# A helical minibinder on a bacterial YegS/DAGK C-terminal domain

The surface covered by the binder, on a bacterial YegS/DAGK C-terminal domain-containing protein, combined aromatic and lysine-bearing loops, short stretches of strand and a largely nonpolar helical face. The binder, a 71-residue miniprotein, met it with its first and third helices.

Target sequence: MNLNKGDSWGSATSLPADGLVVQSNEDLFKQINAYKRNEKTLPVFGLLGGDLWRTLGGRSDRSRLHKEGAAGVNVDLGCILLDGKIFWFSSHVLIGKKFFGEMILISNVAYYGKMNVAPKAHPGDGRLDVLKIDLNFGQKLKALRRAASGTHVPHPGIRYERVKAEQFDLPKNSCVRIDGQKVGNFSNVSFRIEEQALKVIV

Starting binder: MSREEREVLARLERELSEIFFDFLEGRDVTRRSRRFLRELRRLAREFPDSPEVRKRARDDIKLVRVILKFQ

A model of the two together, with the target as the first chain:
């Protein structure tokens, strides 16, 4: 995904000396939640992998993070309450019991792994993309085949919304994954965007 | 539908779901998927008196083959 050229999006900079380098969704998730739970100011993160990195068009060369000309980007962060437990996410929340059930994707980014699952999602537009996916087997198979290019939407079995906040109930003990991390089973979801809450270098 | 059929279908759904979510999370599912594909092919040809299990096995083969193409 490329940034909008008409916006004041990002600037050439380098990773500060007290910045942290992360290489995966898991690393970033753990760091963000640790800082937030301790009410500490988030550091600047240099990205070398993960879905936010992929969405921002990041490169794998670590040395470029320390050179002038790396892209410094302010991005939105998701904040989610699951049965009263708070988490922060940089990339996505996936709620699903099994392949043969409803799935809900709440996404800050376009990618889930190598698949462009939320092609309209942008981590700088102050919105979270919510896809409520109620497809039969054949429809899910077609969607999976098209997800590499993001051409699986629109579809009548995929309800697609762009919101700043939402709250809803889930079937009891629905499995929830945040930034690829299974965080448990829950019955109530409340989430909101935290605009421009995270600065990253890509 | 018999108890045996329900148990087979539940096992197939569990294995398919585990492969699918591991795949979404970027894990290498090649070996597990190929093993599951062998079981599915056997069920699609050889499970007597259950069109439902055979149909499910054929459908799951299609999905697992798509997952393998991403690997």
């Amino acid at each position: 995904m490329n940034l909008n050229k008409g916006d004041s999006w990002g600037s050439a900079t380098s990773l500060p000396a007290d910045g942290l380098v992360v290489q995966s969704n898991e690393d970033l998730f753990k760091q963000i939640n640790a800082y937030k739970r301790n009410e500490k100011t988030l550091p600047v993160f240099g990205l070398l992998g993960g879905d936010l990195w992929r969405t921002l068009g990041g490169r794998s060369d670590r040395s470029r993070l320390h050179k002038e000309g790396a892209a410094g980007v302010n991005v939105d962060l998701g904040c989610i309450l699951l049965d009263g437990k708070i988490f922060w996410f940089s990339s996505h929340v996936l709620i699903g019991k099994k392949f043969f059930g409803e799935m809900i994707l709440i996404s800050n980014v376009a990618y889930y792994g190598k698949m462009n699952v939320a092609p309209k999602a942008h981590p700088g537009d102050g919105r979270l993309d919510v896809l409520k996916i109620d497809l039969n087997f054949g429809q899910k198979l077609k969607a999976l085949r098209r997800a590499a290019s993001g051409t699986h939407v629109p579809h009548p079995g995929i309800r697609y919304e762009r919101v700043k906040a939402e709250q809803f109930d889930l079937p009891k003990n629905s499995c929830v994954r945040i930034d690829g991390q299974k965080v448990g089973n829950f019955s109530n979801v409340s989430f909101r965007i935290e605009e421009q809450a995270l600065k990253v270098i890509v | 539908m018999s108890r045996e059929e329900r148990e087979v279908l539940a096992r197939l759904e569990r294995e398919l779901s585990e492969i699918f979510f591991d795949f979404l999370e970027g894990r290498d599912v090649t070996r597990r998927s190929r093993r599951f594909l062998r079981e599915l092919r056997r069920l699609a040809r050889e499970f007597p008196d259950s069109p439902e299990v055979r149909k499910r096995a054929r459908d799951d083969i299609k999905l697992v083959r798509v997952i393998l193409k991403f690997q």

Helix 1 of the binder ran along the target's Lys98, Phe99 and Phe100 toward Tyr112, Met115 and Arg177. Helix 3 lay against the target's Phe137, Leu141, Leu144 and Ala148. All structures and effects described here were computed, not measured. In each round, a script placed mutations in the template, the best binder so far, and the variant was compared with it.

## Across the two binding helices

In round 1, for the binder carrying F23L+V66K, predicted association was disfavored relative to the template. Leu23 only grazed target Met115, where the phenylalanine had rested, and Lys66 left target Leu144 and Arg145 for Phe137. The pose shifted, and binder Glu25 lost its salt bridge to target Arg177. A lysine beside leucine and arginine was plausibly a poor fit.

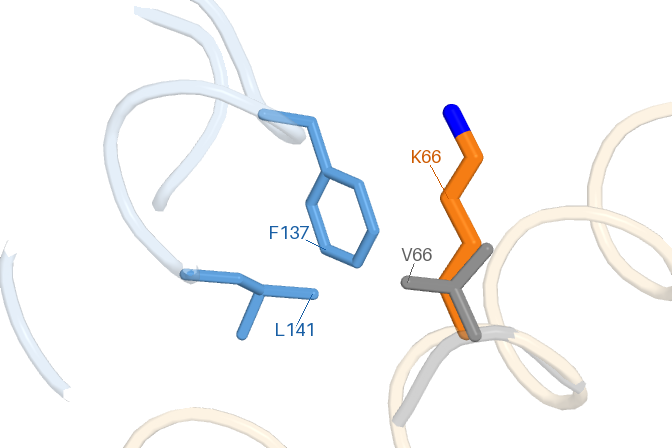
V66K near target Phe137 and Leu141, with the old binder laid onto the new pose (old side chain gray, new orange, target residues blue). Only one of the repeated predictions is pictured each time, with dashes for its possible hydrogen bonds; the text counts only contacts that most of the models share.

In round 2, our calculations indicated that L16Y+F21Q+D59F disfavored complex formation. The binder adopted a different pose, with Tyr16 hydrogen-bonded to target Ser190, Gln21 to Arg192, and Phe59 beside Gln167 and Asn188. These contacts apparently did not replace the original nonpolar ones, including binder Leu16 against target Phe99 and Phe100.

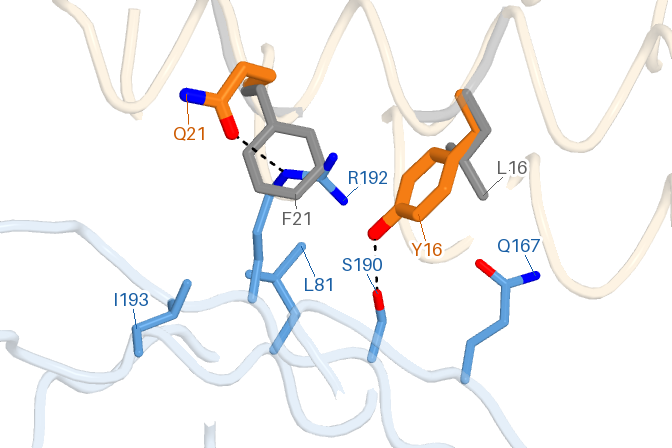
F21Q and L16Y near target Gln167, Ser190 and Arg192, with the old binder laid onto the new pose.

With E13Q+R56L in round 3, the binder was predicted to bind much less readily. Both original side chains had touched target Phe100, and Glu13 also lay along Lys98. The variant could not be placed reliably, so the cause remained unclear, although both mutations removed a charge.

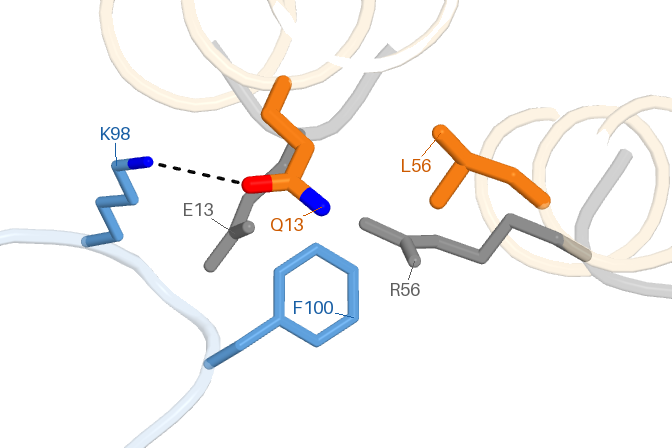
E13Q and R56L beside target Lys98 and Phe100.

## The Met115 loop and the helical face

Following L24A+F70M in round 4, the complex showed improved predicted binding. Ala24 kept contact with target Tyr112, gave up Met115 and formed a backbone-to-backbone hydrogen bond with Gly113. Met70 exchanged target Met115 and Ala148 for Leu144 and a backbone hydrogen bond to Lys114, while binder Phe20 moved from Met103 to Met115. Less bulk may have allowed a closer approach to the loop. This variant became the template.

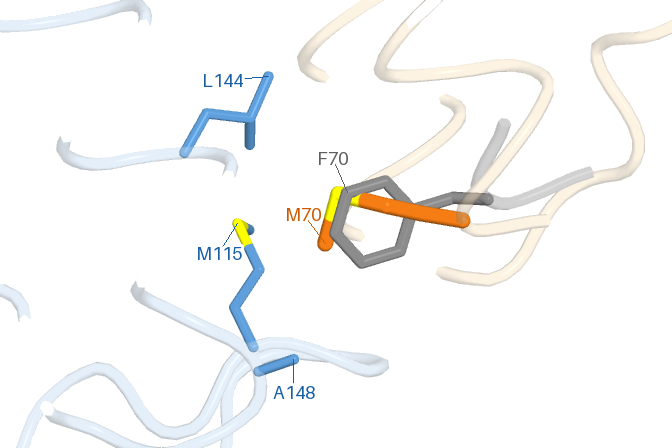
F70M among target Met115, Leu144 and Ala148.

In round 5, the modelled grip of the K62L+L63I variant tightened. Lys62 had touched only target Leu141, whereas Leu62 also reached Phe137, a nonpolar pairing that suits leucine. Ile63 kept the same target partners: Phe99, Phe137, Leu141 and Leu144. The two contributions could not be separated, and both mutations were carried forward.

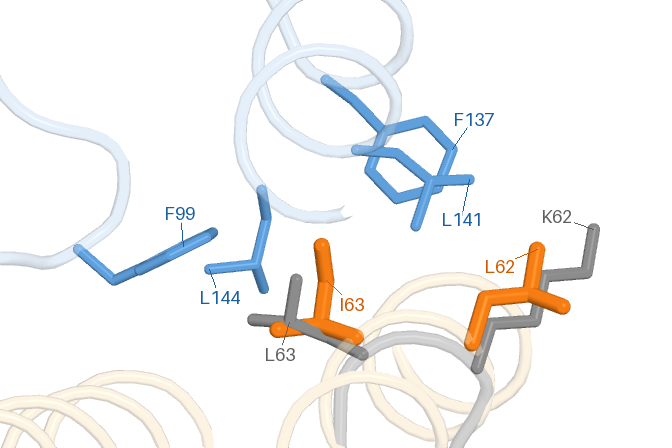
L63I and K62L against target Phe99, Phe137, Leu141 and Leu144.

## The strands and the nonpolar center

Given F21Y+D59E+V66M in round 6, predicted binding dropped sharply. In the template, Phe21 had nestled among target Leu94, Lys97, Met103 and Arg177, Asp59 had touched Phe137, and Val66 had met Leu144 and Arg145. All three replacements were larger, so crowding was possible, but no dependable pose emerged to show it.

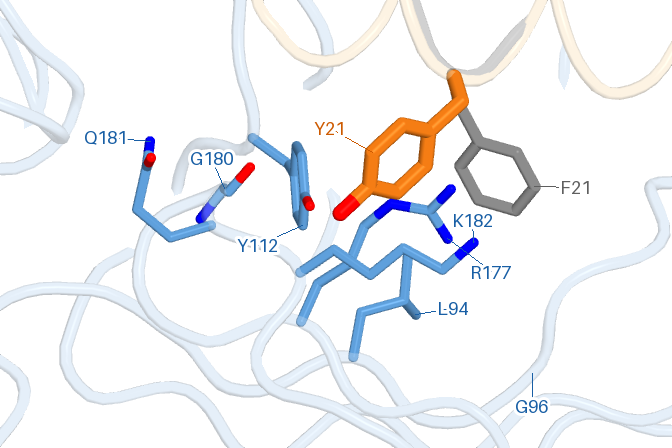
F21Y near target Leu94, Tyr112 and Arg177, with the variant laid onto the earlier pose.

For the binder carrying E13R+I63L in round 7, computed association was strongly disfavored. Arg13 lay against target Phe100 instead of Lys98, perhaps because like charges repel. Leu63 kept the isoleucine's partners, but binder Leu16 lost target Phe99 and binder Leu62 lost Phe137. Since the starting design had accommodated Leu63, the charge reversal was the likelier cause, though it was not isolated.

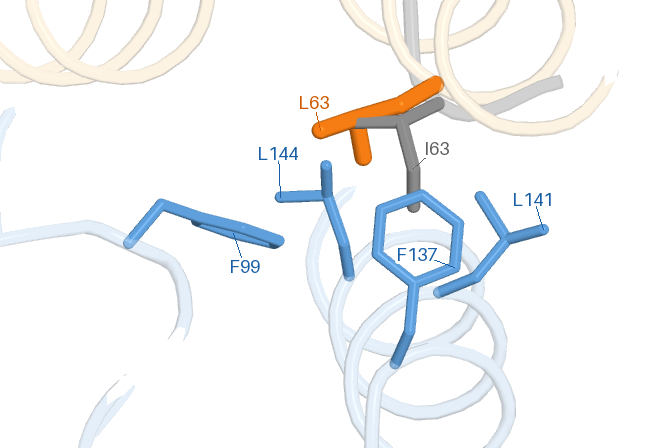
I63L among target Phe99, Phe137, Leu141 and Leu144.

In round 8, our calculations indicated that F21L+L62Q disfavored complex formation. Leu21 retained only target Arg177, losing Leu94, Lys97 and Met103, which suggested that it could not fill the ring's space. Gln62 still touched target Phe137 and Leu141, but offered these nonpolar groups a polar amide.

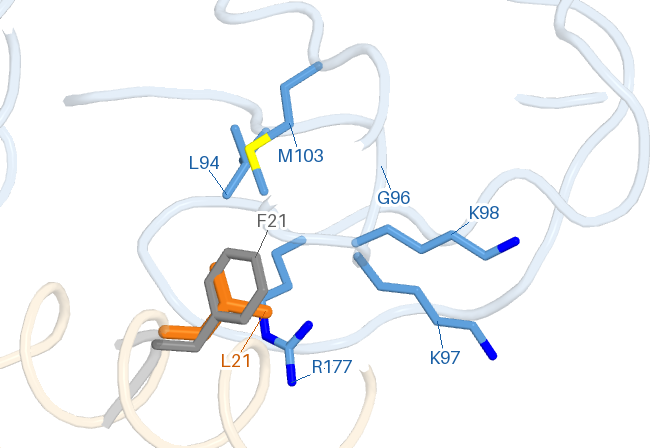
F21L near target Leu94, Lys97, Met103 and Arg177.

With F20V+M70W in round 9, the binder was expected to bind far less readily. Val20 kept target Phe99 but reached neither Met103 nor Met115. Trp70 touched Ala148 in place of Leu144 and lost the hydrogen bond to target Lys114. The pose shifted, consistent with too little volume at one position or too much at the other.

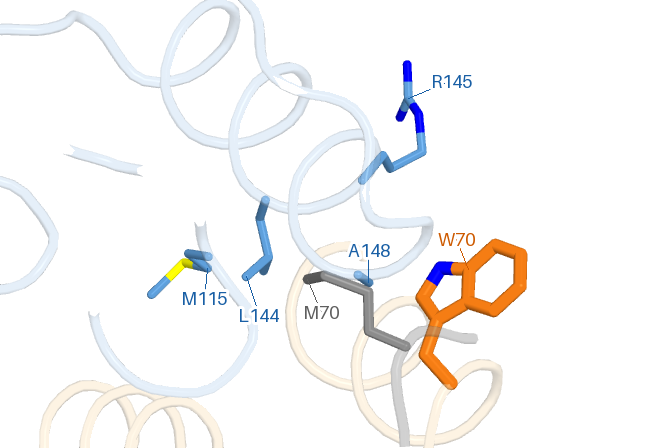
M70W near target Met115, Leu144, Arg145 and Ala148.

Following S17W+V66Y+M70Y in round 10, predicted binding was severely impaired, and the binder's placement was uncertain. Ser17 had lain against target Lys98 and hydrogen-bonded to the Phe99 backbone, a close polar contact that tryptophan would struggle to reproduce. The tyrosines also added bulk where valine and methionine had met target Leu144.

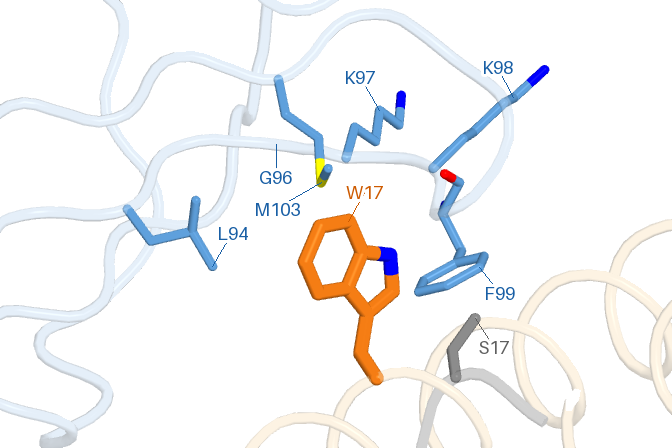
S17W beside target Lys97, Lys98 and Phe99.

In round 11, the modelled grip of the F21I+R56Y variant loosened greatly. Like leucine before it, Ile21 held only target Arg177, again suggesting an underfilled site. Tyr56 touched target Phe100 as the arginine had, but without its charge, and binder Met70 lost its hydrogen bond to target Lys114.

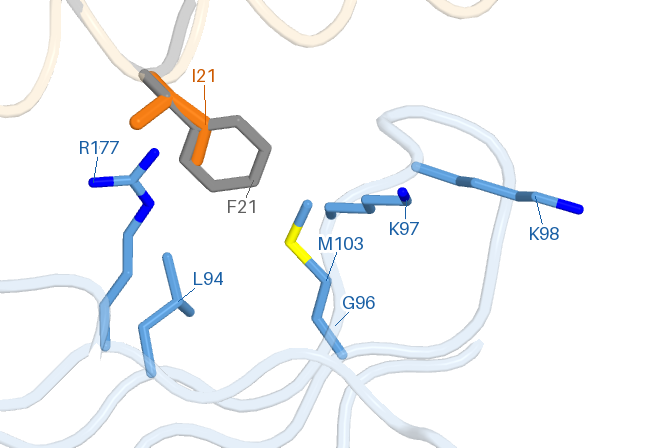
F21I near target Leu94, Lys97, Met103 and Arg177.

## Around Arg177 and Phe137

Given E25D+D59Y+D60N in round 12, predicted binding rose. Glu25 had been hydrogen-bonded to target Tyr112; the shorter Asp25 formed a salt bridge with Arg177 and remained beside Gly180. Asp59 had touched only target Phe137, whereas Tyr59 also covered Gly138 and Leu141, plausibly because a flat ring can settle over a glycine. Asn60, like the aspartate, hardly reached target Phe100. Binder Lys55 and Arg56 took over from Leu62 and Ile63 in contacting target Phe137. All three mutations entered the template, with the credit shared.

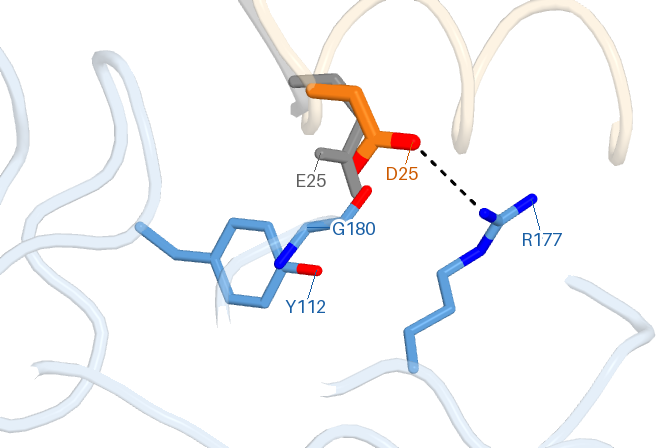
E25D near target Tyr112, Arg177 and Gly180.

For the binder carrying L62F+I63G in round 13, computed association was strongly disfavored. Phe62 added target Arg145 to its contact with Leu141. Gly63, however, lost target Phe99 and Phe100 and only brushed Leu141 and Leu144. Glycine probably left a cavity, and it also tends to destabilize helices.

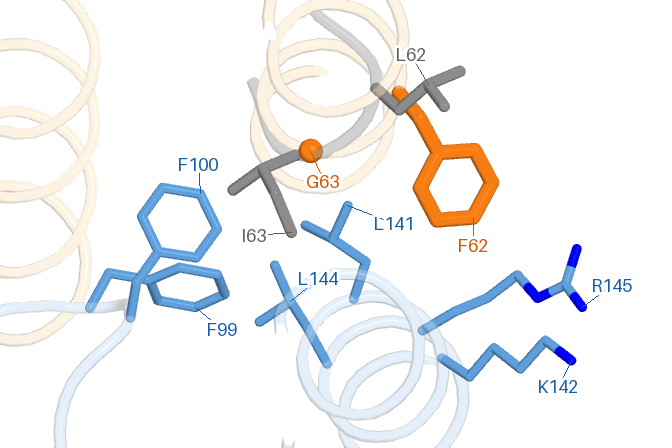
I63G and L62F near target Phe99, Phe100, Leu141, Leu144 and Arg145.

## The aromatic loops

In round 14, our calculations indicated that A24E+R56W heavily disfavored complex formation. Ala24 had sat against target Tyr112, and Arg56 had spanned Phe100 and Phe137. A carboxylate in the first site or a rigid indole in the second may have fitted badly, but the pose was too uncertain to tell.

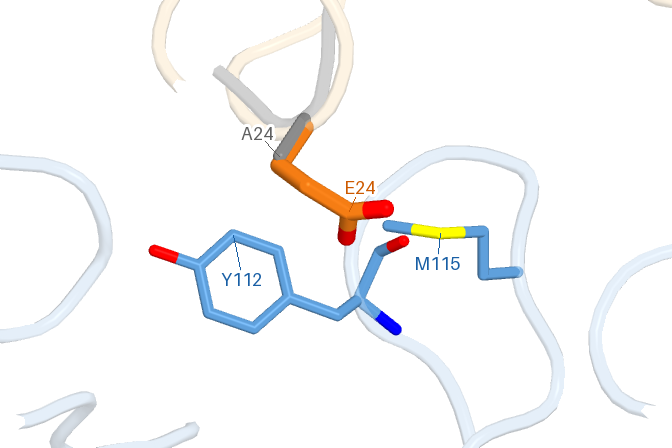
A24E near target Tyr112 and Met115, with the variant laid onto the earlier pose.

With F20H+Y59F in round 15, the binder was predicted to bind much less readily and found no well-defined position. His20 put a polar ring where phenylalanine had joined target Phe99, Met103 and Met115. Y59F removed only a hydroxyl from the ring covering target Gly138, and seemed the milder change.

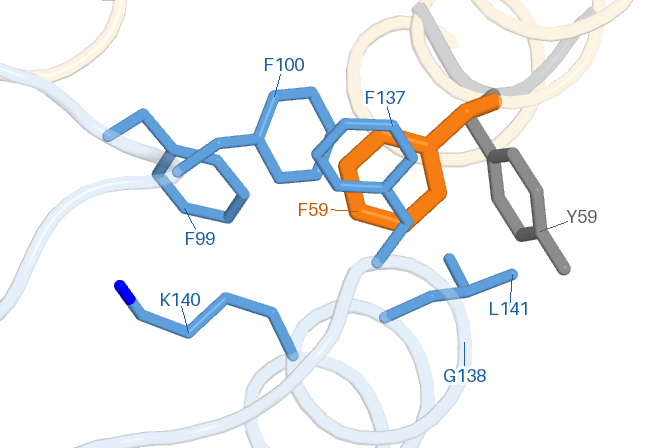
Y59F near target Phe137, Gly138 and Leu141, with the variant laid onto the earlier pose.

Following F20H+R56L in round 16, computed binding was greatly impaired, again without a reliable pose. The recurrence suggested that histidine suited the target's phenylalanine and methionines poorly. Yet R56L, which shortened the side chain spanning target Phe100 and Phe137, had also featured in round 3, so either mutation could have been responsible.

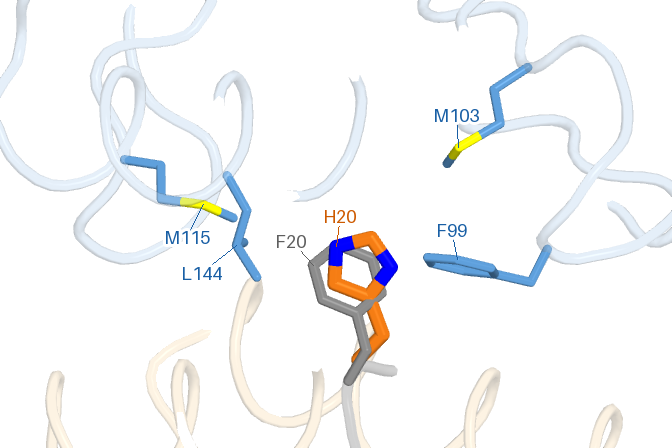
F20H among target Phe99, Met103, Met115 and Leu144.

In round 17, the modelled grip of the F20M+F21Y+V66A variant loosened greatly. The mutations removed the ring beside target Phe99, added a hydroxyl near Leu94 and trimmed the side chain facing Leu144. With no trustworthy pose, contacts could not explain the result.

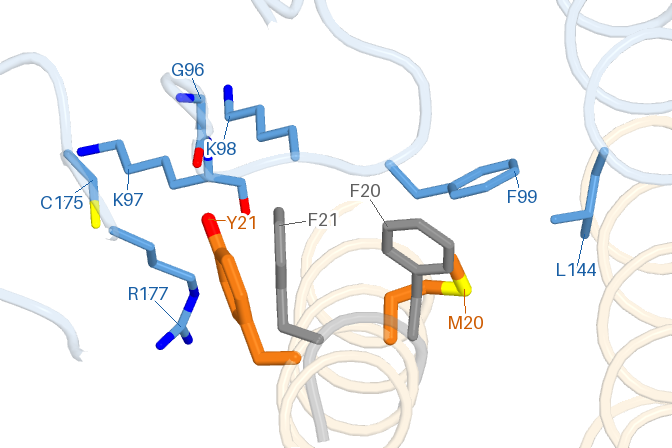
F21Y and F20M near target Lys97, Phe99, Leu144 and Arg177, with the variant laid onto the earlier pose.

## What the surface asked of a binder

The best design was the round 12 template, L24A+E25D+D59Y+D60N+K62L+L63I+F70M relative to the start. It had a confidently modelled interface and far better predicted binding than the starting binder.

Final binder: MSREEREVLARLERELSEIFFDFADGRDVTRRSRRFLRELRRLAREFPDSPEVRKRARYNILIVRVILKMQ

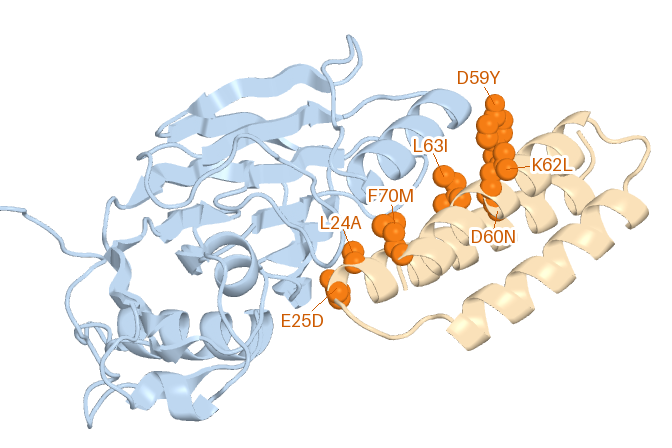
The final complex, with the target pale blue, the binder pale orange and side chains that differ from the start as orange spheres.

Because mutations always came in groups, the preferences at single positions remained inferences. On binder helix 1, the predictions favored phenylalanine at 20, against target Phe99, Met103 and Met115, and at 21, against Leu94, Lys97 and Arg177. They favored small residues near the loops, Ser17 by the target Phe99 backbone and Ala24 by Tyr112, and acids near the target's positive charges, Glu13 by Lys98 and Asp25 by Arg177.

On binder helix 3, they favored Arg56 between target Phe100 and Phe137, Tyr59 over Gly138, and medium-sized nonpolar residues, Leu62, Ile63, Val66 and Met70, along target Leu141, Leu144 and Ala148.

The predictions argued against replacing binder Phe20, Phe21 or Arg56, removing the acid at 13, emptying position 63, or placing large rings at 17, 66 and 70.